The target was a DUF309 domain-containing protein: MRSEQDLFHELSYYTLSHPDPSFIHQHIVDAFAAQRADGKTKRIALTFALVGLYLHLEKGYTGRRVQLAHMEMARKKRDWPAIELPDERGDVTVSDVLAAPPGAERDSMIDTWCASVWGAYKQSHAQIARLARDMLE

The starting antibody Fv, numbered sequentially along each chain, was: VH: EVQLVQSGAEVKKPGASVKVSCKASGYDFTTSWMHWVRQAPGQGLEWIGYIYVYNGKTTYARKFQGRVTMTADTSTSTVYMELSSLRSEDTAVYYCARRGRSGRRGRWYWGQGTLVTVSS VL: DVQVTQSPSSLSASVGDRVTITCRSSQSYHPILASLNLSWYLHKPGKAPQLLIYEASKRASGVPDRFSGSGSGTDFTLTISSLQPEDFATYYCQQYYLLRLTFGQGTKVEIK

Computed backbone of the complex, before any changes:
């Protein structure tokens, strides 16, 4: 039985194995990090993952633009917020994404995965949106 | 505990519409997909489609395209499936169903079923 | 499009018999992951489907030990080791793929 970490590495190979100007890889990193967050997850890691999901799903950012946004946020060095972890982390997982054939169907499942995780953090949406506005605008 | 409670039986004439409800409890309603499945007399189980409650996105099986509409009401934690232009072949028990997760992935939770009878 | 084919479509059996039902998935891009979304159900008229087996081989809570599931990839089996009076029903395999449910056509187990 392969672990979710092993499945994520396989998906990472898929997203990194060919040129991708939009850098879809950023979205799978954010979805995986947010979905698997626990009490040991550093505040910066969860915050960046959730801002990345917000920017992609609500603001239409490509993964490249999310990456650039993360770099700008990192320059500002601050005390990152505590974000409440939901009991349910979204119905779609990396396993469901890998079950899709490579190409358009898998890419669509990546967005579905992102949406599922972001929806699980609905109670944090206003907090993340305010943070993104304050730091990037 | 996850519970899915459906509306009661309906009798309809051909050409009418029916709207079946499914009230959910015991989980975060907005973070899951709700599926609809039916079984006509003497037939197997047939998937109709799903709605993702969070954003209202739907996907319907090809057979039902153009005749089915699924909606959700987050204030009442209820999903609706409306089937229009009813035919006698639409006589069936209609079920809502949800995939489990959070340590129980692969499990499915089902509503009790709603009998819809289409007759003149 | 994934199709799921069950065999047999029906069978007659007596209490105490061993019953075997098979399910074949037509295609999977990742067969091991497909097994994680394969379930078996018992269904009686007028009731919701009852989950028996999930993830191909795991018994659902409250399901007696006489029910077992096996298989992986594209071929799966439900076994009832000693049929009981309450086991006369229709059995379905179900696969969840790309957010779609696909059901086998069913196997009706009838009293001989």
């Amino acid at each position: 039985m392969r672990s979710e970490q092993d499945l994520f590495h396989e998906l990472s190979y898929y997203t990194l194995s060919h040129p991708d100007p939009s850098f879809i890889h950023q979205h799978i990193v954010d979805a995986f990090a947010a979905q698997r967050a626990d009490g040991k997850t550093k505040r910066i890691a969860l915050t960046f993952a959730l801002v990345g999901l917000y920017l992609h799903l609500e603001k239409g950012y490509t993964g490249r633009r999310v990456q650039l946004a993360h770099m700008e946020m990192a320059r500002k060095k601050r005390d990152w917020p505590a974000i409440e972890l939901p009991d349910e982390r979204g119905d779609v997982t990396v396993s469901d994404v890998l079950a899709a054939p490579p190409g358009a169907e898998r890419d669509s499942m990546i967005d579905t995965w992102c949406a599922s995780v972001w929806g699980a953090y609905k109670q944090s949406h206003a907090q993340i949106a305010r943070l993104a506005r304050d730091m990037l605008e | 505990e996850v519970q899915l409670v459906q509306s009661g039986a309906e009798v309809k004439k051909p050409g009418a519409s029916v709207k079946v409800s499914c009230k959910a409890s015991g989980y975060d309603f907005t973070t899951s997909w709700m599926h609809w499945v039916r079984q006509a007399p003497g037939q197997g189980l047939e998937w109709i489609g799903y709605i993702y409650v969070y954003n209202g996105k739907t996907t319907y099986a090809r057979k039902f395209q153009g005749r089915v509409t699924m909606t959700a009401d987050t204030s009442t934690s209820t999903v609706y499936m409306e089937l229009s232009s009813l035919r006698s072949e639409d006589t069936a028990v209609y079920y809502c169903a949800r995939r489990g997760r959070s340590g129980r992935r692969g499990r499915w939770y089902w509503g009790q079923g709603t009998l819809v009878t289409v007759s003149s | 499009d994934v199709q799921v084919t069950q065999s047999p479509s029906s069978l007659s059996a007596s209490v105490g018999d061993r019953v075997t039902i098979t399910c074949r998935s037509s295609q999977s891009y990742h067969p091991i992951l497909a097994s994680l979304n394969l379930s078996w159900y018992l269904h009686k008229p007028g009731k919701a489907p009852q989950l028996l087996i999930y993830e191909a081989s795991k018994r659902a809570s409250g399901v007696p030990d006489r029910f077992s599931g096996s298989g992986s990839g594209t071929d799966f089996t439900l076994t009832i080791s000693s049929l009981q009076p309450e086991d006369f029903a229709t059995y379905y395999c179900q696969q969840y793929y790309l957010l779609r449910l696909t059901f086998g056509q069913g196997t009706k187990v009838e009293i001989k």

All structures and effects on binding were computed, reflecting how a structure prediction model judged the interface rather than any measurement.

## Mutant 1

We began with heavy-chain Tyr52Ile and Arg101His. Tyr52 had hydrogen-bonded to the backbone of target Ala115, and Arg101 had formed salt bridges with target Glu88 and Asp91. The mutant ranked lower, leaving the start as the current lead. It could not be placed confidently on the target, and either loss may have mattered.

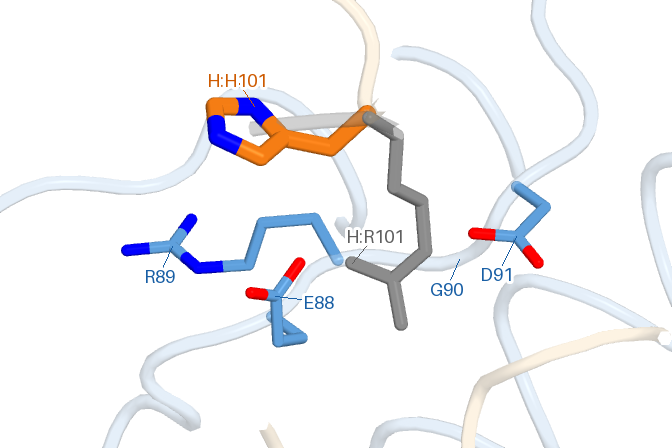
Heavy-chain Arg101His near target Glu88 and Asp91, with the old side chain gray, the new one orange and target residues blue. Only one of the repeated predictions is pictured each time, with dashes for its possible hydrogen bonds; the text goes by what most predictions agree on, which may be fewer bonds.

## Mutant 2

Heavy-chain Arg101Leu replaced the same arginine, while Thr31Asp changed a heavy-chain contact with target Ala120. The calculation disfavored the pair. No reliable pose emerged to show why.

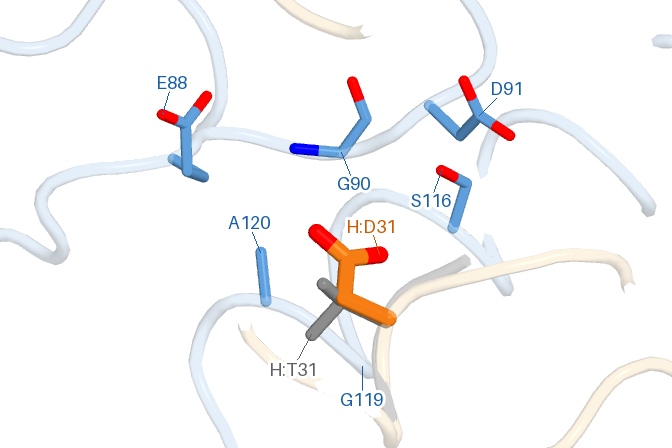
Heavy-chain Thr31Asp near target Ser116, Gly119 and Ala120.

## Mutant 3

Next came heavy-chain Tyr27Thr and light-chain Leu33Ile. The tyrosine had grazed target Glu88, and the leucine had rested against target Leu7, Ser95 and Leu98. This mutant ranked higher and became the current lead. Thr27 and the backbone of heavy-chain Asp28 now hydrogen-bonded to Glu88, while Ile33 traded target Leu7 for Ala99. Either the added bonds or the repacking could have helped.

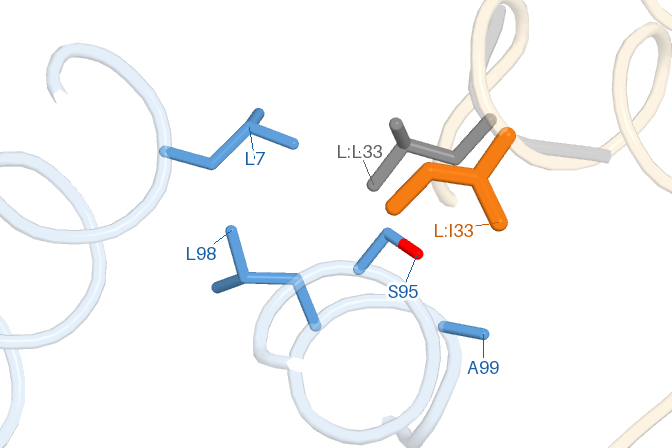
Light-chain Leu33Ile among target Leu7, Ser95, Leu98 and Ala99.

## Mutant 4

Heavy-chain Trp33Asn and Arg99Tyr replaced a ring lying against target Asp91, Val92 and Ser116, and a salt bridge to target Asp96. Together they were predicted to impair binding severely. The pose was uncertain, but losing a broad packing surface, a charge pair or both was a plausible cause.

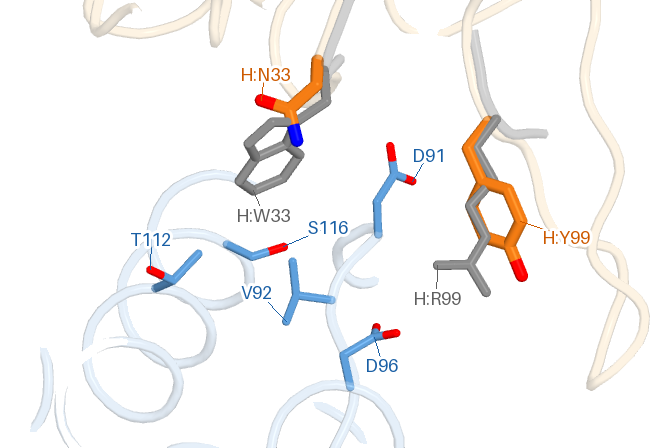
Heavy-chain Trp33Asn and Arg99Tyr, overlaid on the earlier pose, with target Asp91, Val92, Asp96 and Ser116.

## Mutant 5

Light-chain Ile33Trp enlarged the side chain touching target Ser95, Leu98 and Ala99. It ranked far lower and gave no dependable pose. The indole ring was probably too bulky for this helical patch.

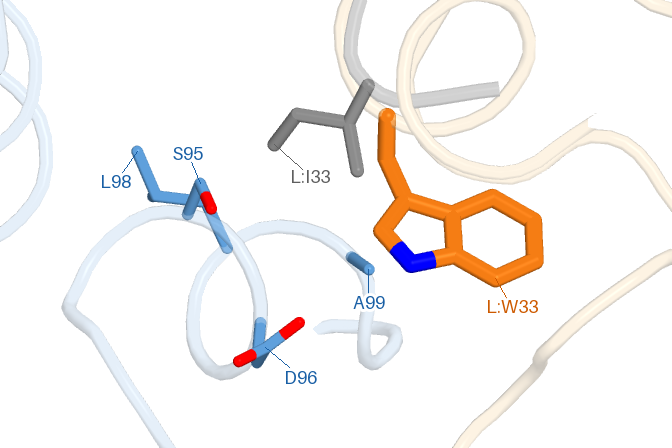
Light-chain Ile33Trp beside target Ser95, Leu98 and Ala99.

## Mutant 6

Light-chain Leu99Phe changed a CDR-L3 residue that had only brushed target Val92, Met109 and Thr112. It was strongly favored by the calculation and joined the current lead. The ring settled against target Val92, Asp96 and Met109, apparently covering a largely hydrophobic surface that leucine had scarcely reached.

The antibody also shifted. Heavy-chain Thr27 and Asp28 lost their hydrogen bonds to target Glu88, while heavy-chain Val2, Asp28 and Thr31 gained contacts with target Glu88, Gly119 and Ser116, respectively.

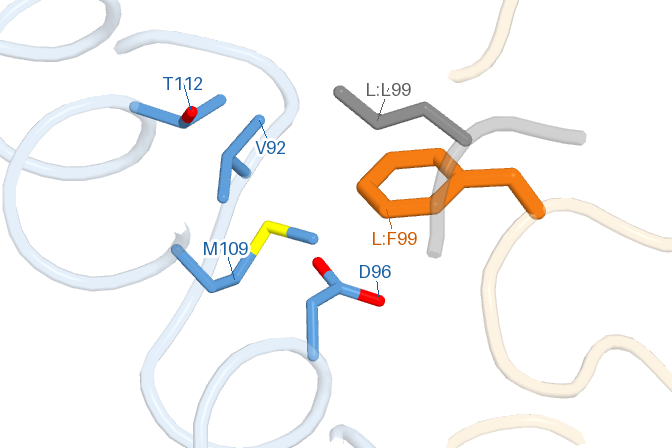
Light-chain Leu99Phe with target Val92, Asp96, Met109 and Thr112.

## Mutant 7

Heavy-chain Arg104Leu and Tyr109Trp both altered CDR-H3. The arginine had paired with target Asp38 and hydrogen-bonded to the backbone of target Arg36, despite their like charges. The tyrosine had hydrogen-bonded to target Glu88. The mutations were predicted to impair binding. Leu104 still touched Arg36, and Trp109 touched Glu88, but the polar bonds were gone, suggesting that packing alone was a poor substitute.

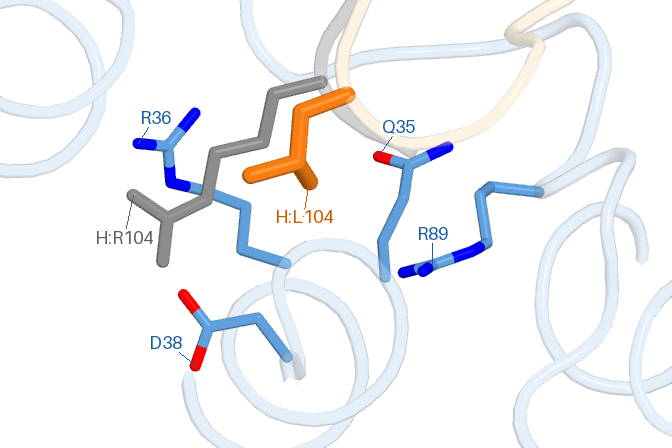
Heavy-chain Arg104Leu near target Arg36 and Asp38.

## Mutant 8

Heavy-chain Asp28Gly removed a side chain touching target Gly119, and heavy-chain Arg98Leu removed the charge paired with target Asp91. The calculation strongly disfavored this mutant and left its placement unresolved. The missing salt bridge was one possible cause, and glycine's flexibility another.

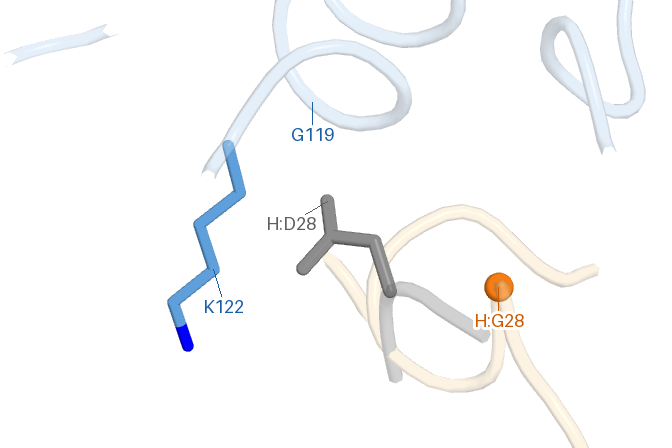
Heavy-chain Asp28Gly near target Gly119 and Lys122.

## Mutant 9

Light-chain Ile33Tyr revisited the CDR-L1 position that now met target Leu7, Leu98 and Ala99. It ranked far below the current lead. As with tryptophan, no convincing pose was found, which suggested that the site had little room for a large aromatic ring.

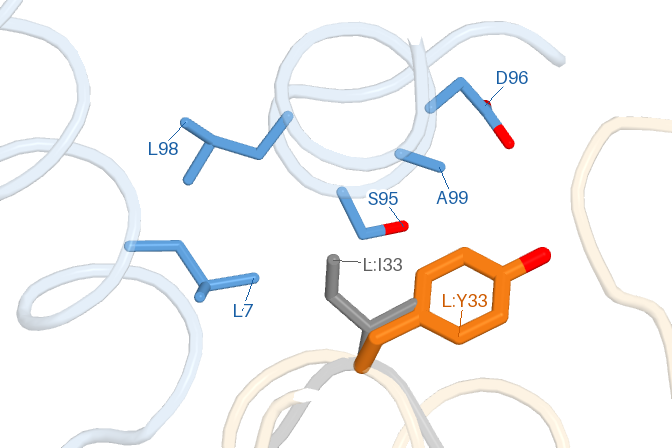
Light-chain Ile33Tyr, overlaid on the earlier pose, with target Leu7, Leu98 and Ala99.

## Mutant 10

Heavy-chain Ser102Gly came with light-chain Tyr97Ile. The serine had hydrogen-bonded to target Asp87, and the tyrosine had leaned on target Ala99. Predicted binding was greatly impaired. Gly102 made a backbone hydrogen bond to target Glu88 instead, Ile97 hardly reached Ala99, and heavy-chain Arg101 lost its salt bridge to target Glu4. A rearranged CDR-H3 or thinner light-chain packing could have been responsible.

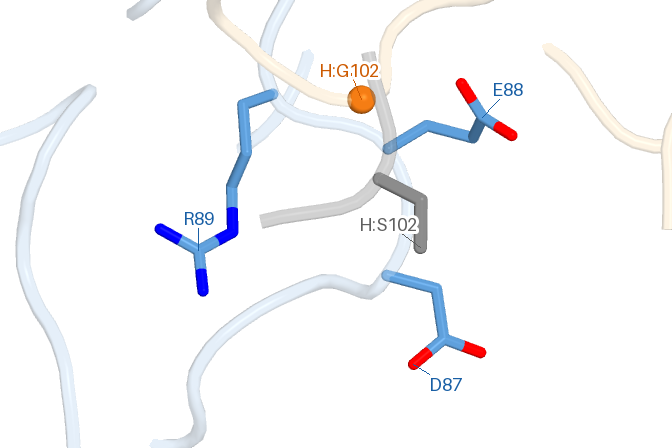
Heavy-chain Ser102Gly beside target Asp87, Glu88 and Arg89.

## Mutant 11

Heavy-chain Arg101Lys kept the charge but changed the shape. Besides pairing with target Glu4, the arginine had lain against target Gln35 and Arg89, close to the positive Arg36. The mutation was strongly disfavored by the calculation. Lysine kept a backbone bond to Arg89 but left Glu4 and Gln35 for target Gly90, Asp91 and Thr93. Reaching the original partners seemed to matter more than charge alone.

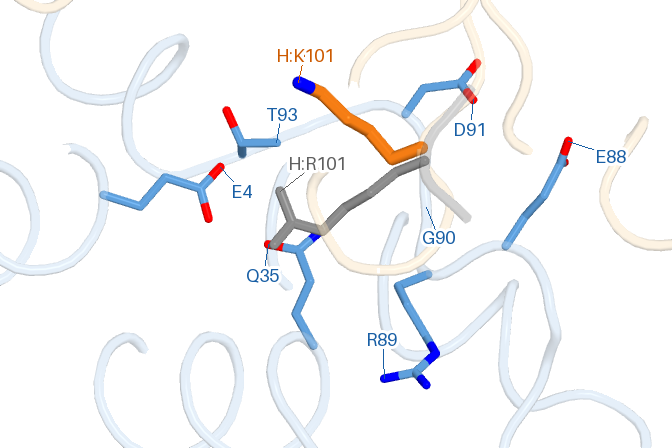
Heavy-chain Arg101Lys with target Glu4, Gln35, Arg89 and Asp91.

## Mutant 12

Heavy-chain Asp28Thr and Thr31Tyr altered CDR-H1 residues touching target Gly119 and Ser116, respectively. The mutant ranked about level with the current lead and was not kept. Thr28 added a hydrogen bond to the Gly119 backbone, and Tyr31 spread across target Ala115, Ser116 and Gly119. Heavy-chain Arg98, however, lost its packing against target Asp91, perhaps offsetting those gains.

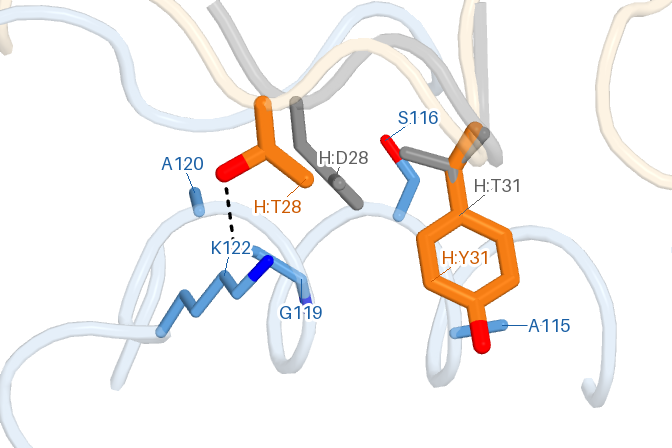
Heavy-chain Asp28Thr and Thr31Tyr near target Ala115, Ser116 and Gly119.

## Mutant 13

Heavy-chain Ser102Gln lengthened the partner of target Asp87, while light-chain Phe99Leu took the ring away from target Val92, Asp96 and Met109. The pair ranked far lower. Gln102 touched target Arg89 instead, Leu99 made only glancing contacts, and the antibody shifted, recovering earlier CDR-H1 bonds to target Glu88. This fitted the idea that phenylalanine stabilized the newer pose, although glutamine may have added to the cost.

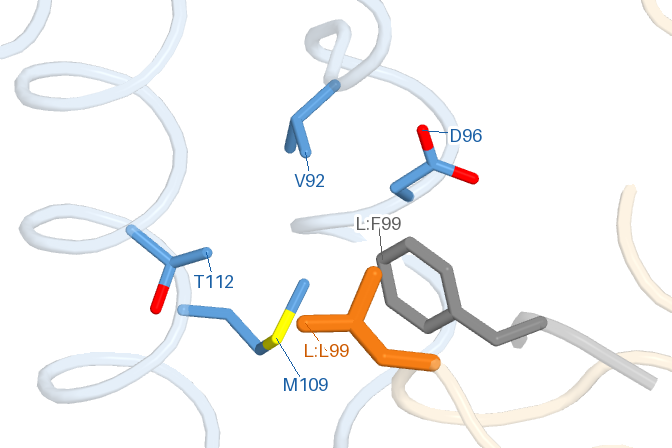
Light-chain Phe99Leu with target Val92, Asp96 and Met109.

## Mutant 14

Heavy-chain Thr31His was combined with light-chain Leu36Asn. The threonine had contacted target Ser116, and the leucine target Glu4 and Leu7. The calculation heavily disfavored the combination. His31 gained a hydrogen bond to the backbone of target Ala115, but Asn36 only skimmed the target's N-terminal region, and heavy-chain packing loosened elsewhere. Losing the nonpolar leucine may have hurt, though its effect was not isolated.

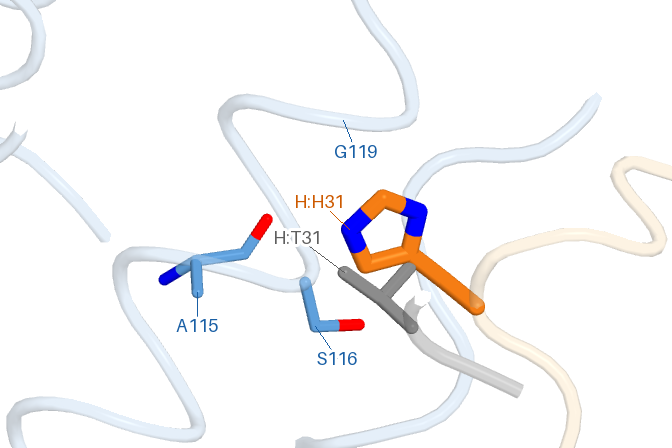
Heavy-chain Thr31His beside target Ala115, Ser116 and Gly119.

## Mutant 15

Heavy-chain Arg101Tyr replaced the arginine paired with target Glu4, and light-chain Lys58Phe changed a residue with no consistent target contact. The mutant was predicted to improve binding and became the current lead. Tyr101 hydrogen-bonded to Glu4, lay against target Gln35, Arg89 and Thr93, and preserved the backbone bonds to target Glu88 and Arg89. It plausibly filled arginine's role without repelling target Arg36. Phe58 also made no lasting contact, but an indirect contribution could not be excluded.

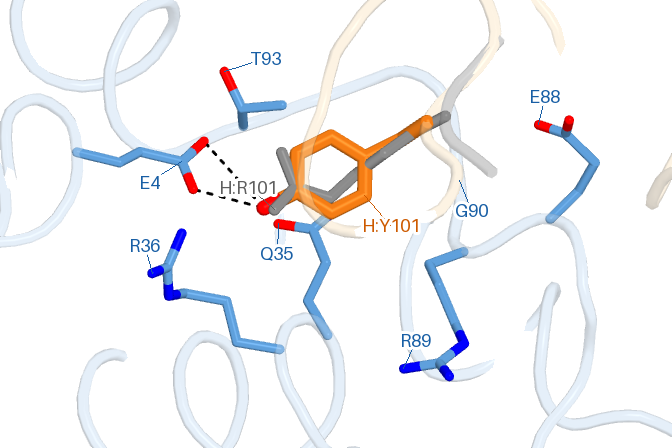
Heavy-chain Arg101Tyr among target Glu4, Gln35, Arg36, Arg89 and Thr93.

## What the predictions favored

The best design ranked far above the start. It carried heavy-chain Tyr27Thr and Arg101Tyr with light-chain Leu33Ile, Lys58Phe and Leu99Phe: VH: EVQLVQSGAEVKKPGASVKVSCKASGTDFTTSWMHWVRQAPGQGLEWIGYIYVYNGKTTYARKFQGRVTMTADTSTSTVYMELSSLRSEDTAVYYCARRGYSGRRGRWYWGQGTLVTVSS VL: DVQVTQSPSSLSASVGDRVTITCRSSQSYHPIIASLNLSWYLHKPGKAPQLLIYEASFRASGVPDRFSGSGSGTDFTLTISSLQPEDFATYYCQQYYLFRLTFGQGTKVEIK

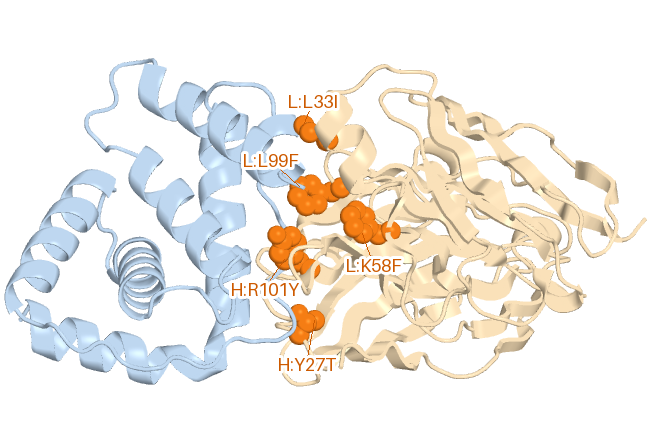
The final complex, with the target pale blue, the antibody pale orange and the side chains that differ from the start as orange spheres.

On the light chain, the predictions most clearly favored phenylalanine at 99, against target Val92, Asp96 and Met109, and a compact aliphatic residue at 33, against target Leu98 and Ala99. Paired mutations also suggested keeping light-chain Leu36 and Tyr97.

On the heavy chain, they favored a side chain at 101 that reached target Glu4 and Gln35, as tyrosine did. Paired mutations supported keeping heavy-chain Trp33 over target Val92, and heavy-chain arginines at 98, 99 and 104 opposite target Asp91, Asp96 and Asp38. They likewise supported hydroxyl groups at heavy-chain 102 and 109 for target Asp87 and Glu88.

The predictions argued against large aromatics at light-chain 33, lysine at heavy-chain 101 and, less directly, leaving the target's acidic residues without polar partners.